# Side-chain edits to a minibinder against LolA

A phenylalanine stood out at this site, offering a greasy ring on a loop right beside an aspartate. It belonged to the target, the outer membrane lipoprotein carrier protein LolA from a Gammaproteobacteria bacterium. Every structure and effect described here came from a computer prediction of the interface, and none was measured.

Target sequence: MRIILLFISSFIWSQDLSDLLLKNQKFTTDIIIIDADSIVSKGSMSYVDGDFVYLTKHPSKQVLAGLKDKLFIQDDDFKQVMIYDDDDSFLIKKLLLNKYDYVELSCKSKCYKLDINDERISEAIIIFKNDLLYEMHIMDFQNNKFLINFENFLHESSNITYVPPDGYEIITND

Starting binder, 66 residues in three helices: SSSAAYFFFFYFFQIFLPKKMINKVKKKGDSEENRKKIRRLEEYLEYLEEKAREFMEEEEEEEEEE

The predicted pose of the binder on its target:
Amino acid sequence: MRIILLFISSFIWSQDLSDLLLKNQKFTTDIIIIDADSIVSKGSMSYVDGDFVYLTKHPSKQVLAGLKDKLFIQDDDFKQVMIYDDDDSFLIKKLLLNKYDYVELSCKSKCYKLDINDERISEAIIIFKNDLLYEMHIMDFQNNKFLINFENFLHESSNITYVPPDGYEIITND
Amino acid sequence: SSSAAYFFFFYFFQIFLPKKMINKVKKKGDSEENRKKIRRLEEYLEYLEEKAREFMEEEEEEEEEE
């Protein structure tokens, strides 16, 4: 009887995705986006409870900022800020919001397949290592795959703030 | 690799959102205000598509160099 209880006890150690997401609600990180063969983007991100700033330099110097329900897209080469009223259009944030069903996969690390209702995504997988956000895998409906690696990940961030630069053109969907 | 770079520009940061905004403005109805806004967004989209082509062209040149 005790041997059977120890065996059953092993199944209780499975950690829920909701708990892992709660541990990763305040961070800074470098982000590398890779297709199967090559690095296609490098950036950095600060994230606090759904608010974020994401910085890239190529092919255009951009700042993406999500606060509340708005997404700000700043392009420093075009000198423009586009304001979109749907801040979950940024895929990395969308996978960090617990607004989907999921199943745990059998991986070496803790990984989960997400049932995301999004026109861009046919499959999304989020992976944690040592309770830290580690990777995301995203596939579209044309079987294009990419990996999102989180490097230099720290559970530290200042509060997220954003103000459009002076002299930039503002475009909204209103 | 060229397909992956285009996917990144289209879906993440560069091209998807102007296209999505054009569609939303079209759904609000046909007005002079909305047509002007669509033309501005199409200008931005053309700029982004040119930057994406330049990026893919530079990537191909690097792959050919030894």

Mutant 1. When Lys20→Glu was applied to the binder, predicted binding went down. Lys20, in the second helix, had rested against target Tyr84, hydrogen-bonded to it and formed a salt bridge with target Asp86. The glutamate could not be placed with confidence, but a negative charge facing Asp86 would plausibly turn attraction into repulsion. The starting design remained the running best.

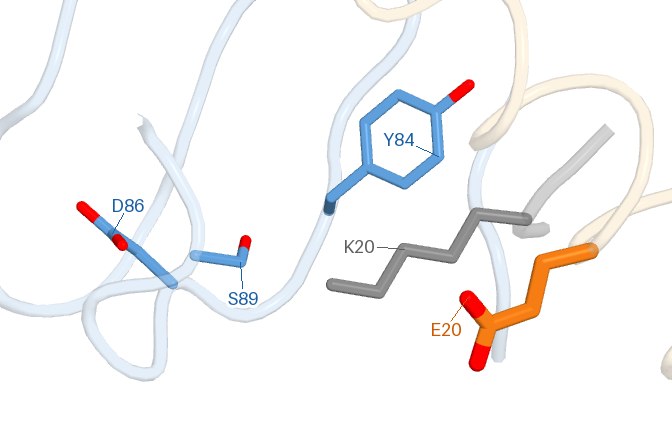
Lys20→Glu with target Tyr84, Asp86 and Ser89, showing the old side chain in gray, the new in orange and the target's residues in blue. Only one of the repeated predictions is pictured each time, with dashes for its possible hydrogen bonds; some don't hold up in repeat predictions, and the text doesn't count them.

Mutant 2. The Phe7→Tyr form was predicted to grip the target about as tightly as the running best. Phe7, in the first helix, had lain against target Asp140, Asn144 and Phe146, whereas the tyrosine found no steady partner. The binder shifted, and its Phe10 replaced its Phe9 against target Pro59. Gains and losses may have cancelled, and the edit was not kept.

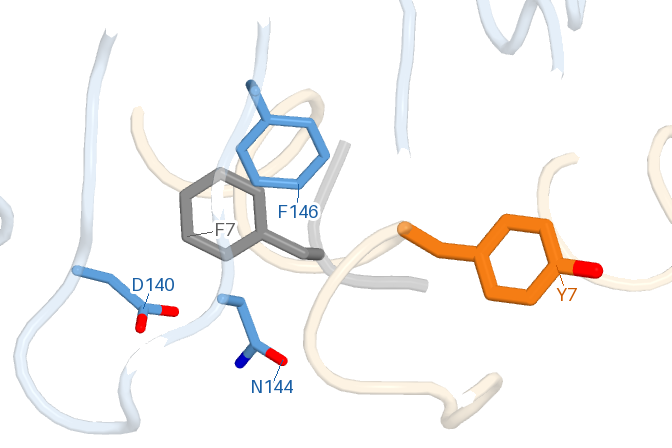
Phe7→Tyr with target Asp140, Asn144 and Phe146.

Mutant 3. Against LolA, the Glu63→Arg variant was predicted to be a better binder than the running best. Glu63, late in the third helix, had no stable target contact, and the arginine only grazed target Ser38. Elsewhere, binder Ala4 met target Asn144 and binder Lys51 met target Pro59. A positive charge may suit the aspartate-bearing stretch around Ser38, although no salt bridge appeared. The edit was carried forward.

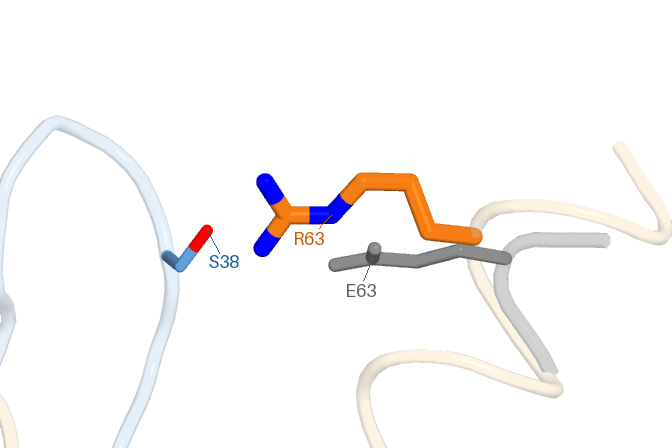
Glu63→Arg with target Ser38.

Mutant 4. With Tyr44→Trp applied, predicted binding fell sharply. Tyr44, in the third helix, had nestled against target Asp75, Gln80 and the loop phenylalanine, Phe78. Tryptophan kept these neighbours and reached target Ile73 and Met82, but binder Tyr47 lost its hydrogen bond to Asp75 and binder Lys51 left target Pro59. The larger ring probably disturbed the seating of the helix, so touching more residues did not mean fitting better. The edit was dropped.

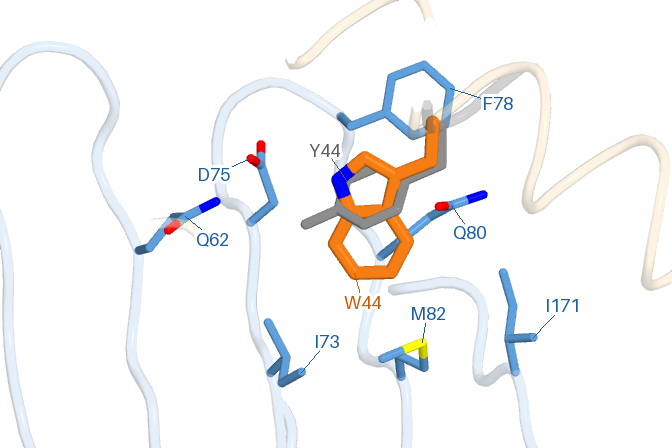
Tyr44→Trp with target Ile73, Asp75, Phe78, Gln80 and Met82.

Mutant 5. The Tyr47→Phe form gripped the target more tightly in the prediction. Removing the hydroxyl from this third-helix residue ended its hydrogen bonds to target Ser60 and Asp75, while the ring stayed against target Asp77 and Phe78. Binder Phe55 and Met56 gained contact with target Ile39, and binder Phe7 with target Leu91. An interface hydroxyl must shed water, and its bonds here may not have repaid that cost. The edit joined Arg63 in the running best.

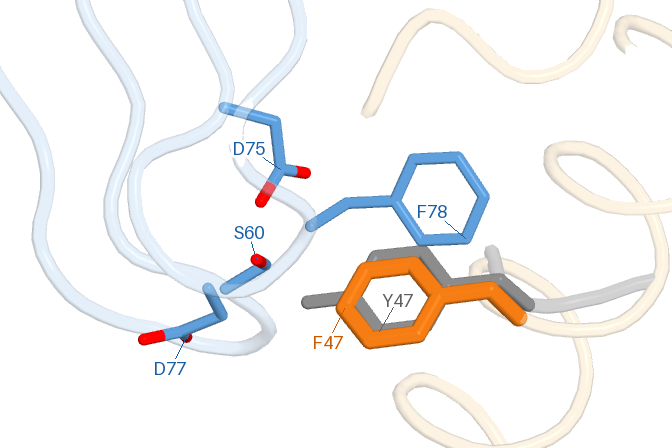
Tyr47→Phe with target Ser60, Asp75, Asp77 and Phe78.

Mutant 6. The Ser2→Asn variant was computed to be about as good a binder as the running best. At the start of the first helix, serine had only brushed target Asp37, while asparagine leaned on it and made a hydrogen bond. However, binder Arg63 lost its own bond to the Asp37 backbone, suggesting an even trade. Ser2 stayed.

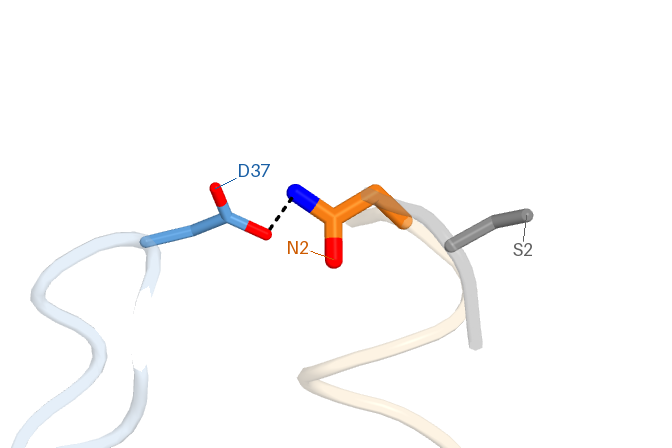
Ser2→Asn with target Asp37.

Mutant 7. When Pro18→Ala was applied, predicted binding dropped steeply. Pro18, in the second helix, had sat against target Met82, whereas alanine scarcely reached Met82 or Tyr84. The binder shifted, and its Phe7 left target Leu91 and Arg120. Proline both supplies a nonpolar ring and restricts the backbone, and either role could have held the binder in position. The edit was discarded.

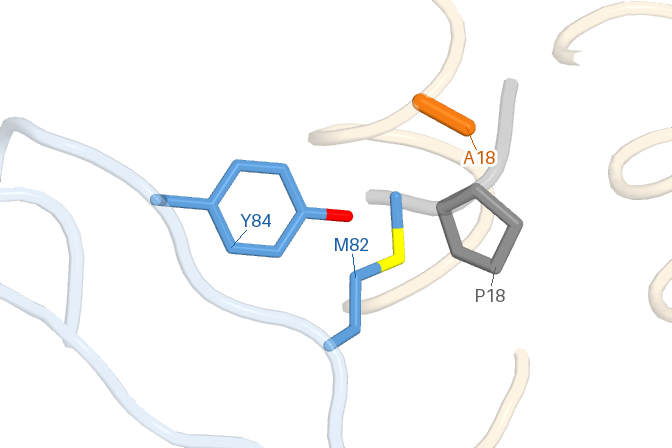
Pro18→Ala with target Met82 and Tyr84.

Mutant 8. The Phe10→Gln form was predicted to hold the target more tightly. Neither side chain at this first-helix position made steady contact with the target, and nothing changed elsewhere, so the contacts did not explain the gain. A polar residue may simply suit a position that the target does not cover. Gln10 was carried forward with Phe47 and Arg63.

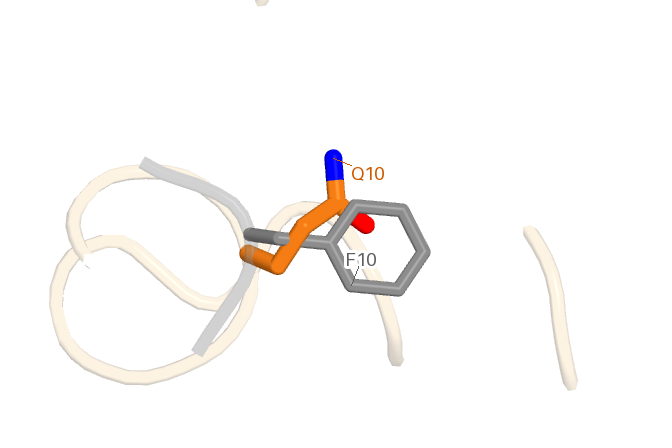
Phe10→Gln, with no target residue close enough to draw.

Mutant 9. Made on this new background, the Pro18→Ala variant was predicted to be a far worse binder than the running best. Contact with target Met82 again dwindled, the pose moved, and binder Phe7 lost target Leu91 and Asp140. The repeat suggested that the proline mattered whichever of the two residues occupied position 10. Pro18 was retained.

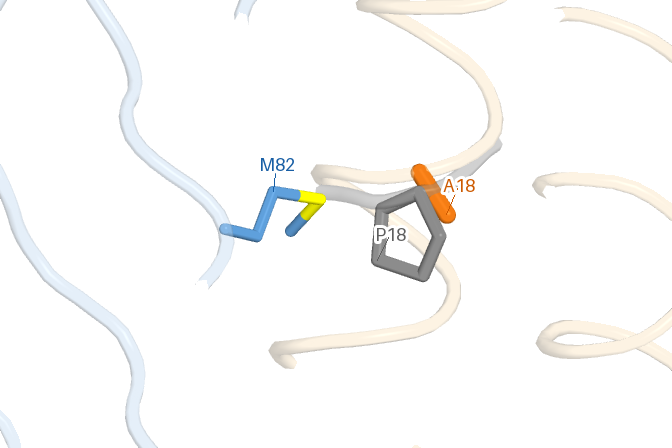
Pro18→Ala with target Met82.

Mutant 10. When Ser2→Asn was applied to the Gln10 design, predicted binding stayed about flat. Here the serine had no lasting partner, and the asparagine merely skimmed target Asp37. A salt bridge appeared between binder Lys20 and target Asp86 without evident benefit. The running best was unchanged.

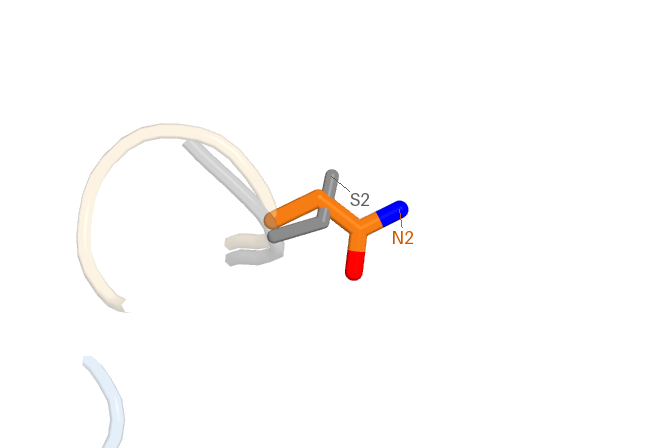
Ser2→Asn, with no target residue within drawing range.

Mutant 11. The Lys37→Met form was modelled as gripping the target less tightly. Lys37, in the third helix, had lain along target Ile171 and hydrogen-bonded to the backbone of target Thr172. Methionine preserved the nonpolar contact but had no amino group to donate that bond. This loss probably outweighed new contacts elsewhere, including a hydrogen bond from binder Arg40 to target Gln80. The lysine was kept.

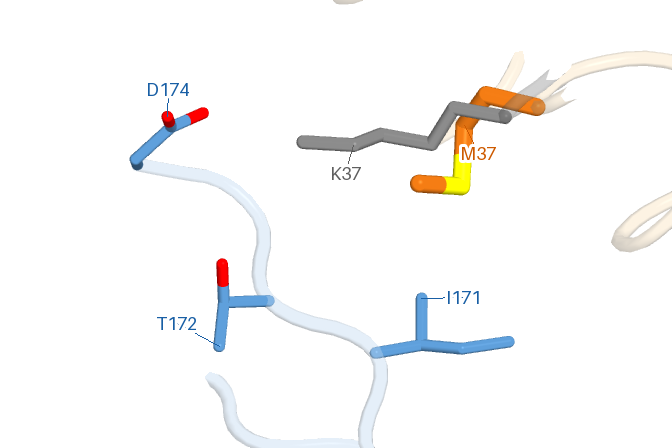
Lys37→Met with target Ile171, Thr172 and Asp174.

Mutant 12. Toward LolA, the Tyr44→Phe variant was predicted to be a worse binder than the running best. By this stage Tyr44 hydrogen-bonded to target Asp75. Phenylalanine still lay against target Asp75, Phe78 and Gln80 but lacked that bond, and binder Phe12 lost target Phe146. Together with the tryptophan result, this suggested a site suited to both the size and the hydroxyl of tyrosine. Tyr44 stayed.

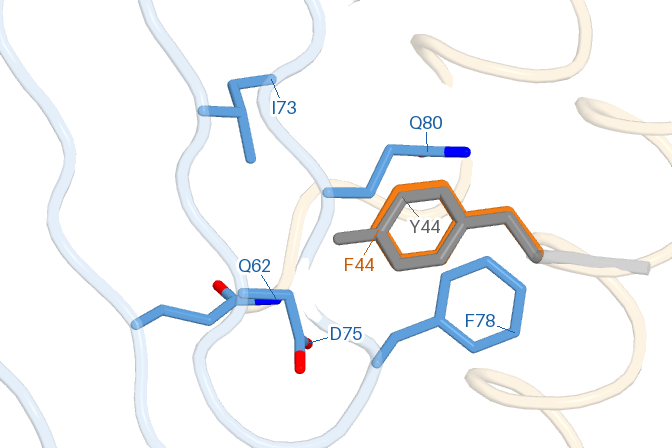
Tyr44→Phe with target Asp75, Phe78 and Gln80.

Mutant 13. With Phe13→Leu applied, computed binding went down. Phe13, at the end of the first helix, had covered target Pro59, Ser60 and Gln62. Leucine packed only against Pro59, although its backbone hydrogen-bonded to Gln62, and neighbouring Phe12 came away from target Phe146. A branched side chain apparently could not replace the broad, flat ring. The edit was set aside.

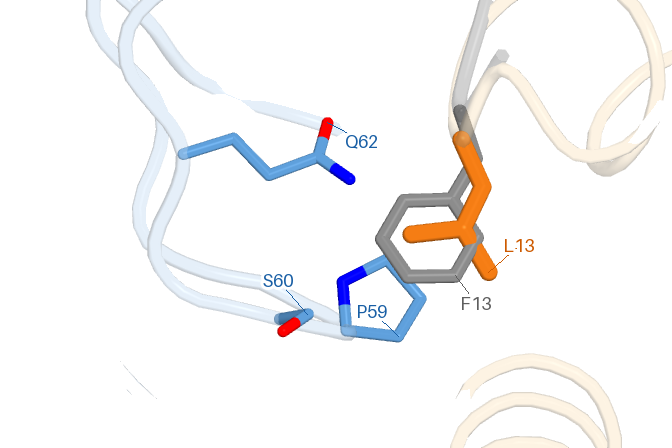
Phe13→Leu with target Pro59, Ser60 and Gln62.

Mutant 14. The Met21→Phe form was predicted to grip the target far less tightly. Met21, in the second helix, had fitted among target Met82, Tyr84, Thr172 and Asn173. Phenylalanine kept these and added Ile171, but binder Ser3 and Ala4 lost target Asn144, and binder Phe7 lost target Leu91. A rigid ring in a space suited to flexible methionine may have unsettled the first helix. Met21 was retained.

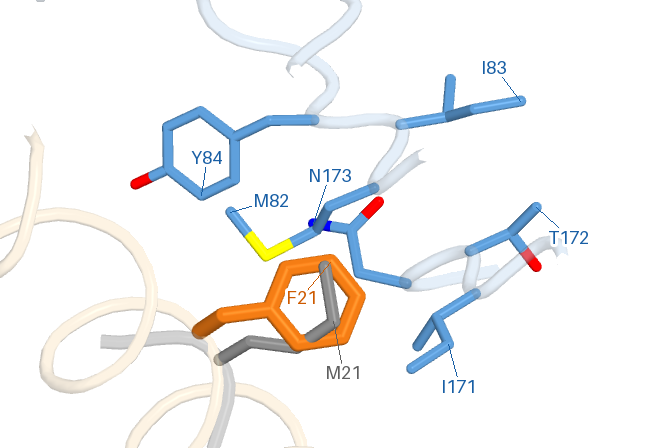
Met21→Phe with target Met82, Tyr84, Ile171, Thr172 and Asn173.

Mutant 15. The Glu43→Lys variant was predicted to be roughly as good a binder as the running best. Both side chains only brushed target Phe78 from the third helix, and no other contact changed. Charge seemed to matter little at this edge of the interface, and the edit was not adopted.

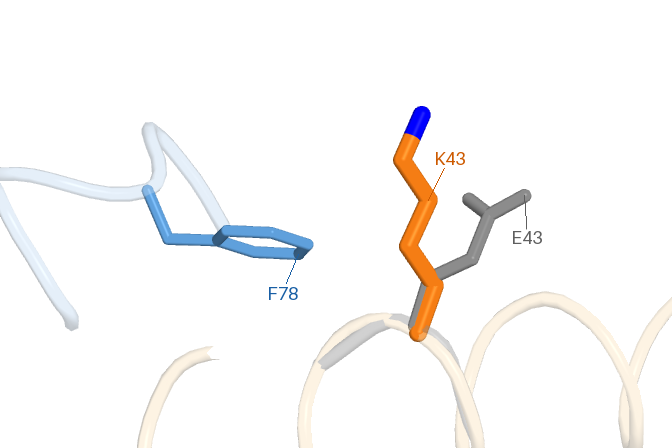
Glu43→Lys with target Phe78.

Mutant 16. When Ser1→Asn was applied, predicted binding stayed essentially level. Neither residue engaged the target steadily from the binder's tip. Binder Lys20 gained a salt bridge to target Asp86, again with no clear advantage, and the serine remained.

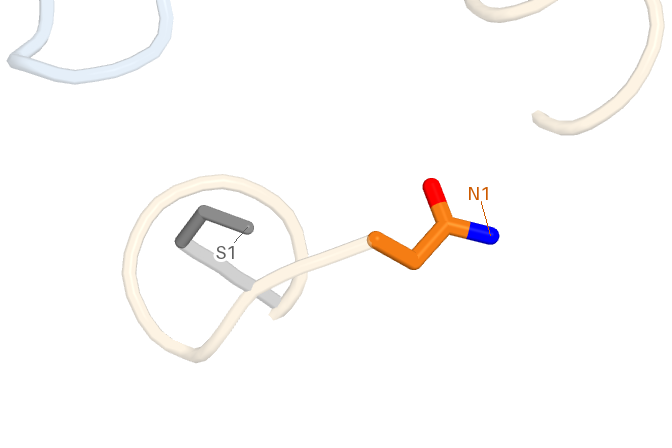
Ser1→Asn, with the old binder laid onto the new pose and no target residue near enough to draw.

The overall best design carried Phe10→Gln + Tyr47→Phe + Glu63→Arg. It was predicted to bind far better than the starting design, and its interface was modelled with confidence.

Final sequence: SSSAAYFFFQYFFQIFLPKKMINKVKKKGDSEENRKKIRRLEEYLEFLEEKAREFMEEEEEEREEE

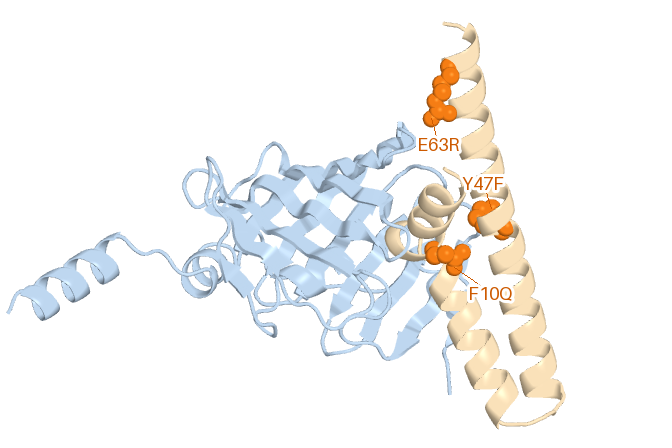
The whole final complex, with the target pale blue, the binder pale orange and the side chains that differ from the start as orange spheres.

The predictions favored an aromatic face on the binder's first helix, with Phe7 and Phe12 against target Leu91 and Phe146, and Phe13 across target Pro59, Ser60 and Gln62. In the second helix, they favored Pro18 and a flexible Met21 against target Met82, with a positive Lys20 beside target Tyr84. In the third, they favored Lys37 bonding to the backbone of target Thr172, and rings against target Phe78: tyrosine at position 44, where the hydroxyl reached target Asp75, but phenylalanine at 47. Outside the main contacts, they preferred glutamine at binder position 10 and arginine at 63, and were indifferent to the edits at 1, 2 and 43. They argued against bulkier rings at 21 and 44, a negative charge at 20, a smaller side chain at 13 or 18, and removal of the hydrogen-bonding groups at 37 and 44.